Interviewer: What is the target, and where is the site?

Designer: It is a nuclear transport factor 2 family protein from Pseudomonadota. The site spans several strands and an adjoining loop.

Interviewer: The target sequence is: MYRRSLLAPLLLALAFTLSACGKADPQAQLEAAVQKLQDNLEAKDTSAVIDQLDAGFQAQDGLDRDWARKTMTLMFLRYASVKVIAVTRKSSIDPTAPQSGLTQAQVLVTGAQGLIPERAEPYSVKLEWRYVSDDWKLTRLSWD

The starting minibinder, 63 residues long, is: NLMKSKEELREIMEEMDASTEEELAGLEDEEEREELREEHAEFRRRFNEFVERVYAEAEAEQQ

Modelled complex:
Amino acid sequence: MYRRSLLAPLLLALAFTLSACGKADPQAQLEAAVQKLQDNLEAKDTSAVIDQLDAGFQAQDGLDRDWARKTMTLMFLRYASVKVIAVTRKSSIDPTAPQSGLTQAQVLVTGAQGLIPERAEPYSVKLEWRYVSDDWKLTRLSWD
Amino acid sequence: NLMKSKEELREIMEEMDASTEEELAGLEDEEEREELREEHAEFRRRFNEFVERVYAEAEAEQQ
């Protein structure tokens, strides 16, 4: 029956995806956490971004998790759209401390009220991560 | 190490061009349309300058 032949390719595709959905190595998990952070920022999903932050999260100059929440709330209210364009993005795990990760990226951040973009701002960003309970949490953010 | 190719960056700029064209089509005031065109041109220039700088820095690091 031809419908059986259509199901066979679909079932094979599912088998491939289940095999590919096996537990990823820590490096792949870190890269996925970085991509998830970028996606959550562009979705303007404040709670999802905050969920990726460690309880002790610190930005530069003593800014903290509460600052991040307030800043995102104001930024997301100001802009109808937010884009984070990472031209380069490099993540690594400390070989002497396998629960510590580092991301360095060259990003262009832009926001628009309505569809009129404001001035795009370039940043060199540094993200520090910690692996806790099968998840990477952001512990530090700095930028130039 | 992830570095967006120039083709991927061109596609991103094209998506933003399309978004700007859509907004222009919805604006009735010619002064507002001209203002958006100027803002988009400035954004395109800054985008390209940033990309060129990042690529130049990446080449320098390989040396």

How are mutations judged?

Designer: Structures and outcomes alike are computed, not measured, with each effect drawn from comparing predicted interfaces.

Interviewer: The first round is L9W in binder helix 1. The start has no reliable pose, so L9 has no assignable contacts. Does it disrupt association?

Designer: Yes, predicted association suffers. The binder remains unplaced, so contacts cannot say why.

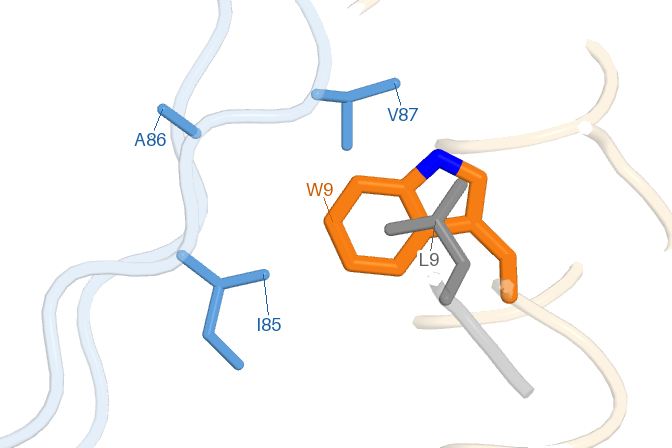
L9W near target I85, A86 and V87, with the old side chain gray, the new orange and target residues blue. Dashes in these pictures mark polar contacts in a single prediction; the text counts only contacts that most of the models share.

Interviewer: Compare I12R, in the same helix, with the start: which binds more tightly?

Designer: The start, by prediction. Again there is no dependable pose to interpret.

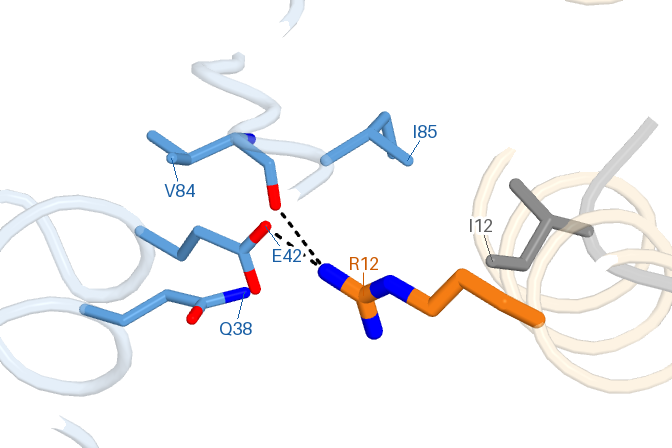
I12R with target Q38, E42, V84 and I85.

Interviewer: Can you tell me whether M16F, also in helix 1, damages the interface?

Designer: No, it benefits predicted binding and becomes the running best. A credible pose appears, with F16 against target I85 and P117. The ring may anchor the helix between strand and loop.

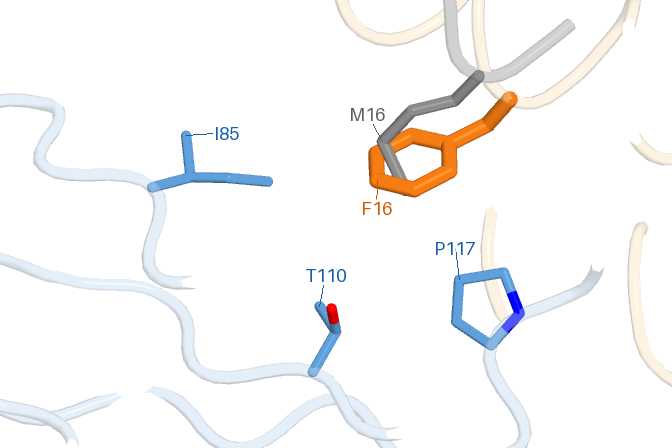
M16F with target I85, T110 and P117.

Interviewer: Binder L9 now rests on target V87. Is L9F a poorer binder than the running best?

Designer: Yes, far poorer in the model, and the pose becomes uncertain. The ring may be too bulky here, as tryptophan may have been.

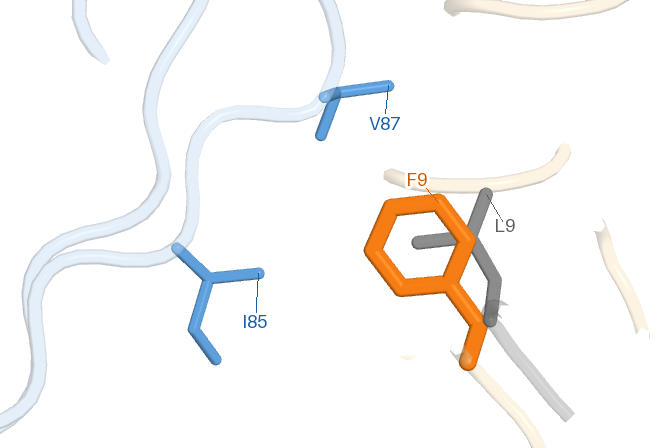
L9F with target I85 and V87.

Interviewer: F47, in binder helix 2, touches target L108. Does F47V disrupt association?

Designer: Yes, modelled association weakens. V47 still reaches L108, but the pose shifts, gaining contacts with target I85, A120 and Y123 while losing some with L115 and I116. The larger ring probably helps set the binder's angle.

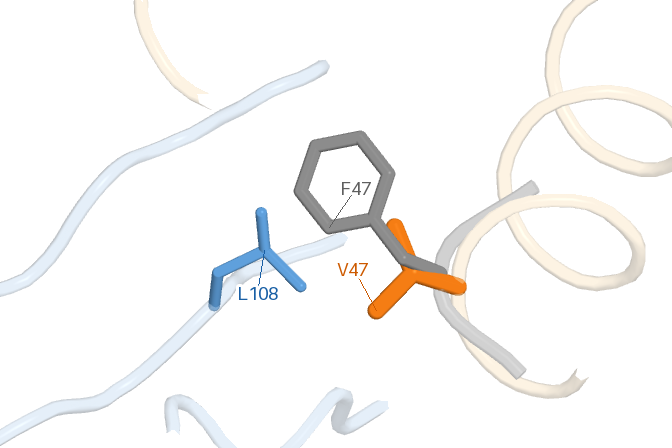
F47V with target L108, the two binders superimposed.

Interviewer: E23, in binder helix 1, hydrogen-bonds to the backbone of target L115. Which binds more tightly, E23I or the running best?

Designer: The running best, by a wide predicted margin. The variant has no settled placement, presumably because isoleucine's side chain cannot make that bond.

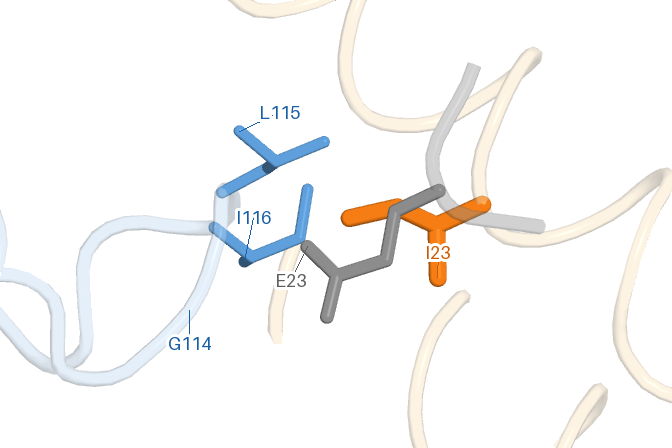
E23I with target G114, L115 and I116.

Interviewer: F50, in binder helix 2, lies against target V87, Q106, V107, L108 and P122. Would F50Y damage the interface?

Designer: Yes, binding is expected to suffer, and the pose is no longer reliable. A hydroxyl may be costly on this largely nonpolar patch.

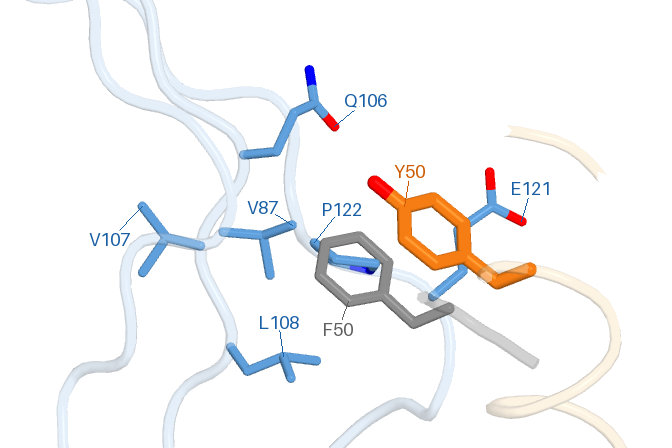
F50Y with target V87, Q106, V107, L108 and P122.

Interviewer: Binder F16 touches target I85 and P117. Is F16L a poorer binder?

Designer: Yes, it is predicted to be poorer. Like methionine, leucine yields no trustworthy pose, suggesting that the broad ring matters beyond simple hydrophobicity.

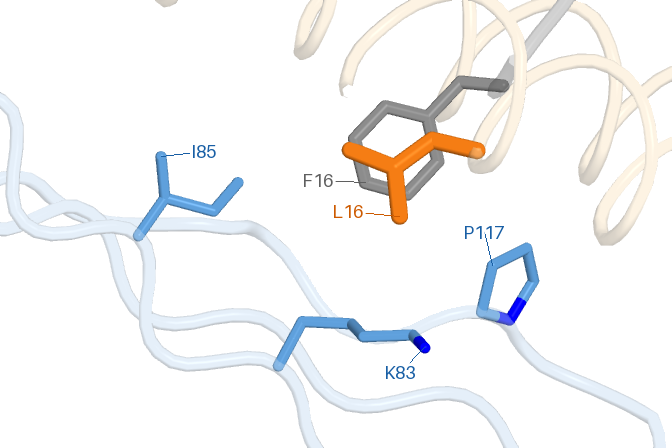
F16L with target K83, I85 and P117.

Interviewer: S19, in binder helix 1, contacts target L115. Does S19I disrupt association?

Designer: Yes, computed association declines. I19 reaches target L115 and I116, but binder E22 loses its contact with L115. The branched side chain may crowd its neighbor.

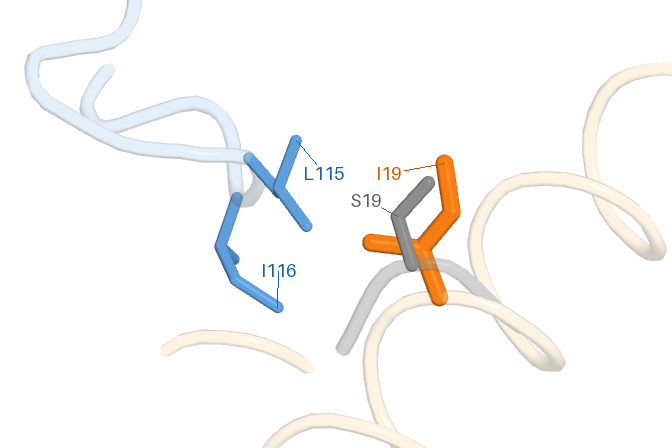
S19I with target L115 and I116.

Interviewer: K4, in the binder's opening loop, hydrogen-bonds to the backbone of target A86 and pairs backbones with V87. Compare K4Y with the running best: which binds more tightly?

Designer: The running best is predicted to, by far. The variant cannot be placed reliably, perhaps because tyrosine cannot reproduce flexible lysine's bond.

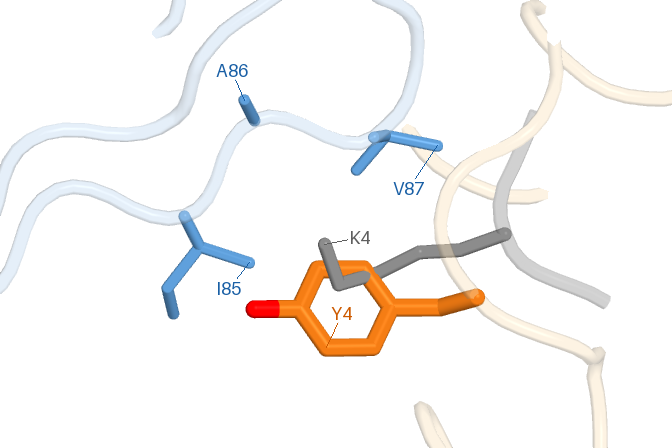
K4Y with target I85, A86 and V87.

Interviewer: Back to binder E23 and its bond to target L115. Can you tell me whether E23M damages the interface?

Designer: Yes, predicted binding suffers greatly, with no clear pose. Both nonpolar replacements fare alike, pointing to the carboxylate's importance.

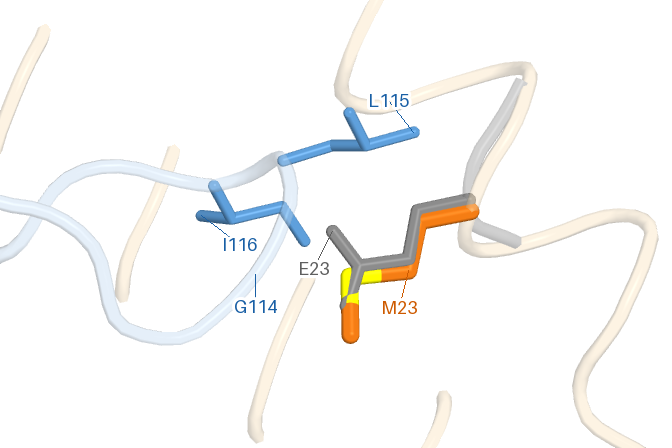
E23M with target G114, L115 and I116.

Interviewer: L36, in binder helix 2, sits against target I116. Is L36A a poorer binder?

Designer: No, it is predicted to be far better, and joins M16F in the running best. A36 only grazes I116, while binder E39 now meets target I116 and the like-charged E118. Trimming leucine may let the helix settle, though the contacts don't fully explain the gain.

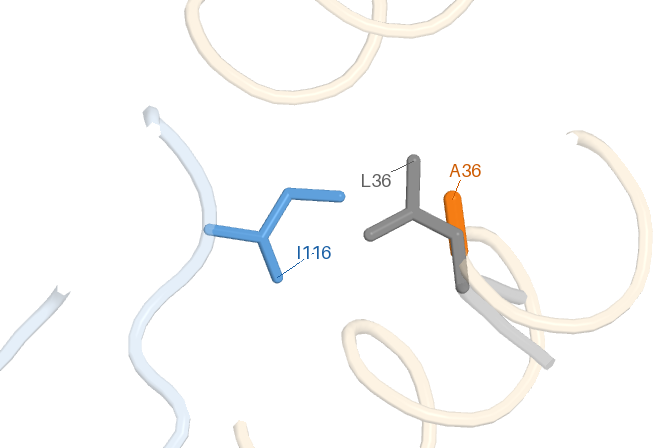
L36A with target I116.

Interviewer: V54, further along binder helix 2, touches target V87 and Q106. Does V54N disrupt association?

Designer: Yes, severely in the model, leaving the placement in doubt. A polar amide probably makes a poor partner for V87.

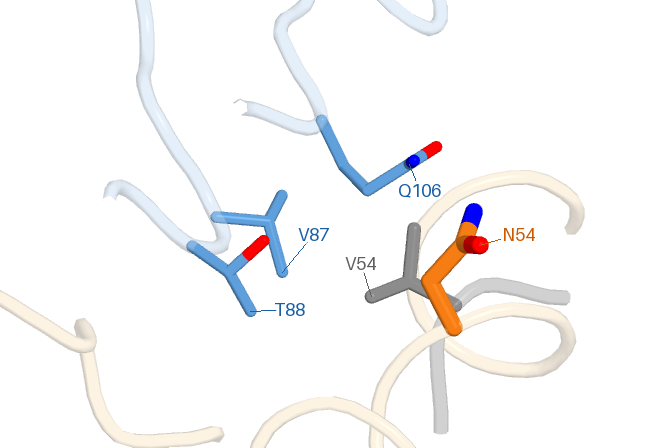
V54N with target V87, T88 and Q106.

Interviewer: T20, in binder helix 1, contacts target I116. Which binds more tightly, T20D or the running best?

Designer: The prediction strongly favors the running best. No convincing pose remains, possibly because aspartate puts a charge against nonpolar I116.

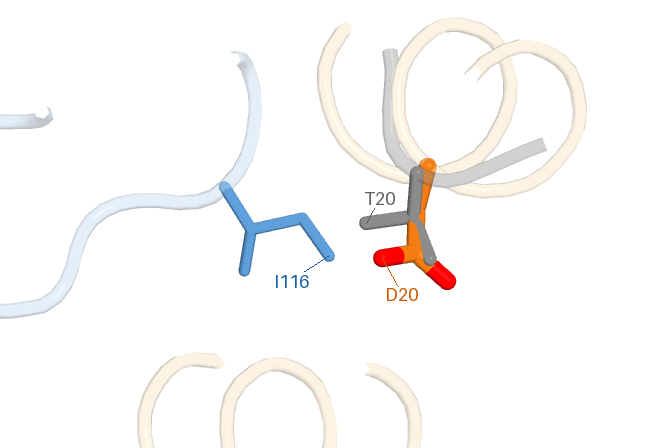
T20D overlaid on the earlier pose, with target I116.

Interviewer: Binder F50 covers the patch around target V87, L108 and P122. Would F50R damage the interface?

Designer: Yes, expected binding falls sharply and the pose is unresolved. Arginine likely sacrifices ring packing while burying a charge.

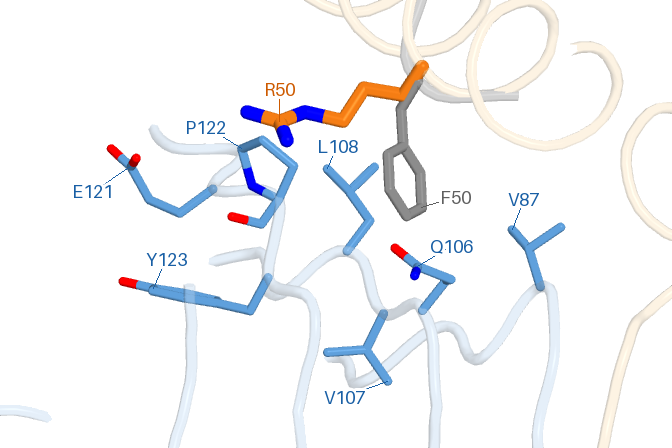
F50R overlaid on the earlier pose, with target V87, Q106, L108 and P122.

Interviewer: E39, in binder helix 2, touches target I116 and E118. Is E39R a poorer binder?

Designer: No, it is a better one by prediction, and is carried forward. R39 contacts E118 but no longer I116, and binder R46 gains a hydrogen bond to the backbone of target A120. Removing the repulsion between glutamates plausibly helps.

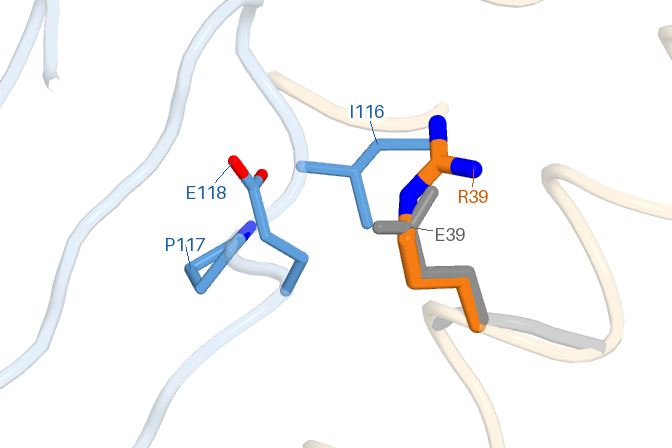
E39R with target I116, P117 and E118.

Interviewer: Binder K4 still bonds to target A86 and V87. Does K4L disrupt association?

Designer: Yes, modelled association drops steeply. L4 touches both and keeps the backbone pairing with V87, and binder L2 gains contact with target R89. But the bond to A86 is gone, and packing apparently cannot replace it.

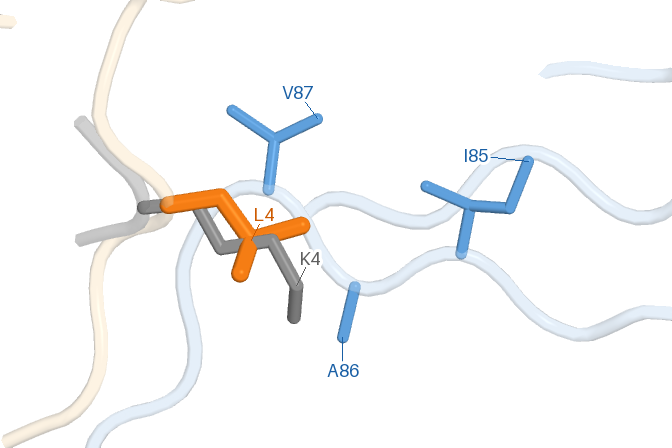
K4L with target I85, A86 and V87.

Interviewer: Binder S19 rests on target L115. Compare S19D with the running best: which binds more tightly?

Designer: Neither; they look equivalent in the prediction, so serine stays. D19 keeps the L115 contact, suggesting room for a small polar residue, even a charged one.

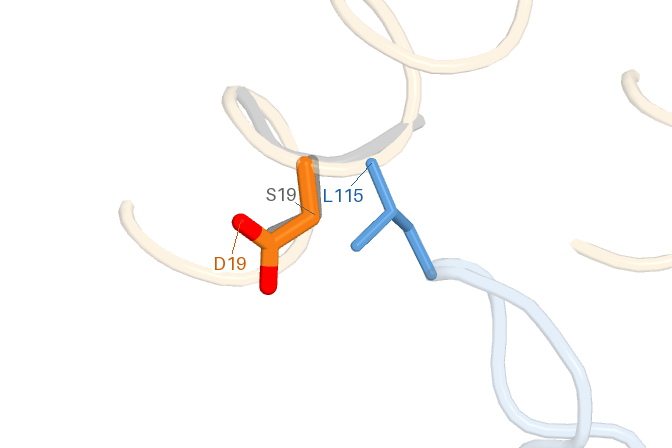
S19D with target L115.

Interviewer: This round repeats F50Y, now with L36A+E39R present and F50 still on target V87, Q106, V107, L108 and P122. Does it damage the interface?

Designer: Yes, predicted binding suffers again. Y50 keeps those contacts and hydrogen-bonds to the backbone of V107, but binder R46 loses its packing against target A120. The new bond may not repay the cost of accommodating the hydroxyl.

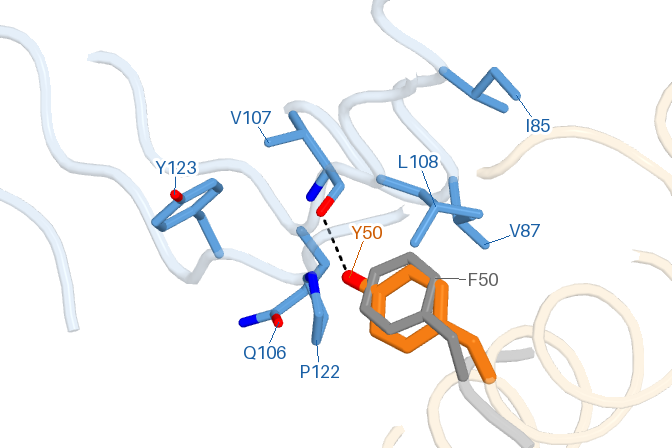
F50Y with target V87, Q106, V107, L108 and P122.

Interviewer: Which design is best overall?

Designer: M16F+L36A+E39R, predicted to bind far better than the start, with a confidently modelled interface. Its sequence is: NLMKSKEELREIMEEFDASTEEELAGLEDEEEREEARERHAEFRRRFNEFVERVYAEAEAEQQ

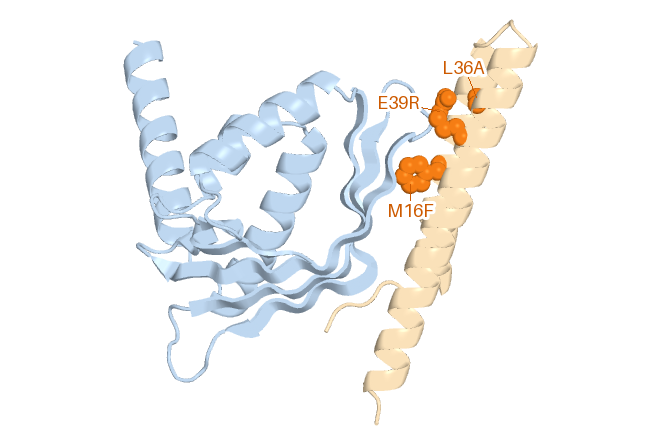
The final complex, with the target pale blue, the binder pale orange and the M16F+L36A+E39R side chains as orange spheres.

Interviewer: What does this target want from a binder?

Designer: The predictions favor nonpolar packing across target I85, V87, L108, P117 and P122, supplied by phenylalanines at binder positions 16, 47 and 50, with leucine at 9 and valine at 54. Hydrogen bonds to the target's backbone flank that patch: binder K4 to A86 and V87, and binder E23 to L115 and I116. Near the target's loop, they favor a small alanine at binder position 36 and a positive arginine at 39, facing target E118.

On the binder, they argue against shrinking the rings at 16 or 47, enlarging 9, putting isoleucine at 19, or replacing the hydrogen-bonding side chains at 4 and 23 with greasy ones. They also disfavor a negative charge at 20 and added polarity at 50 or 54, even when, as with tyrosine at 50, it brings a new hydrogen bond.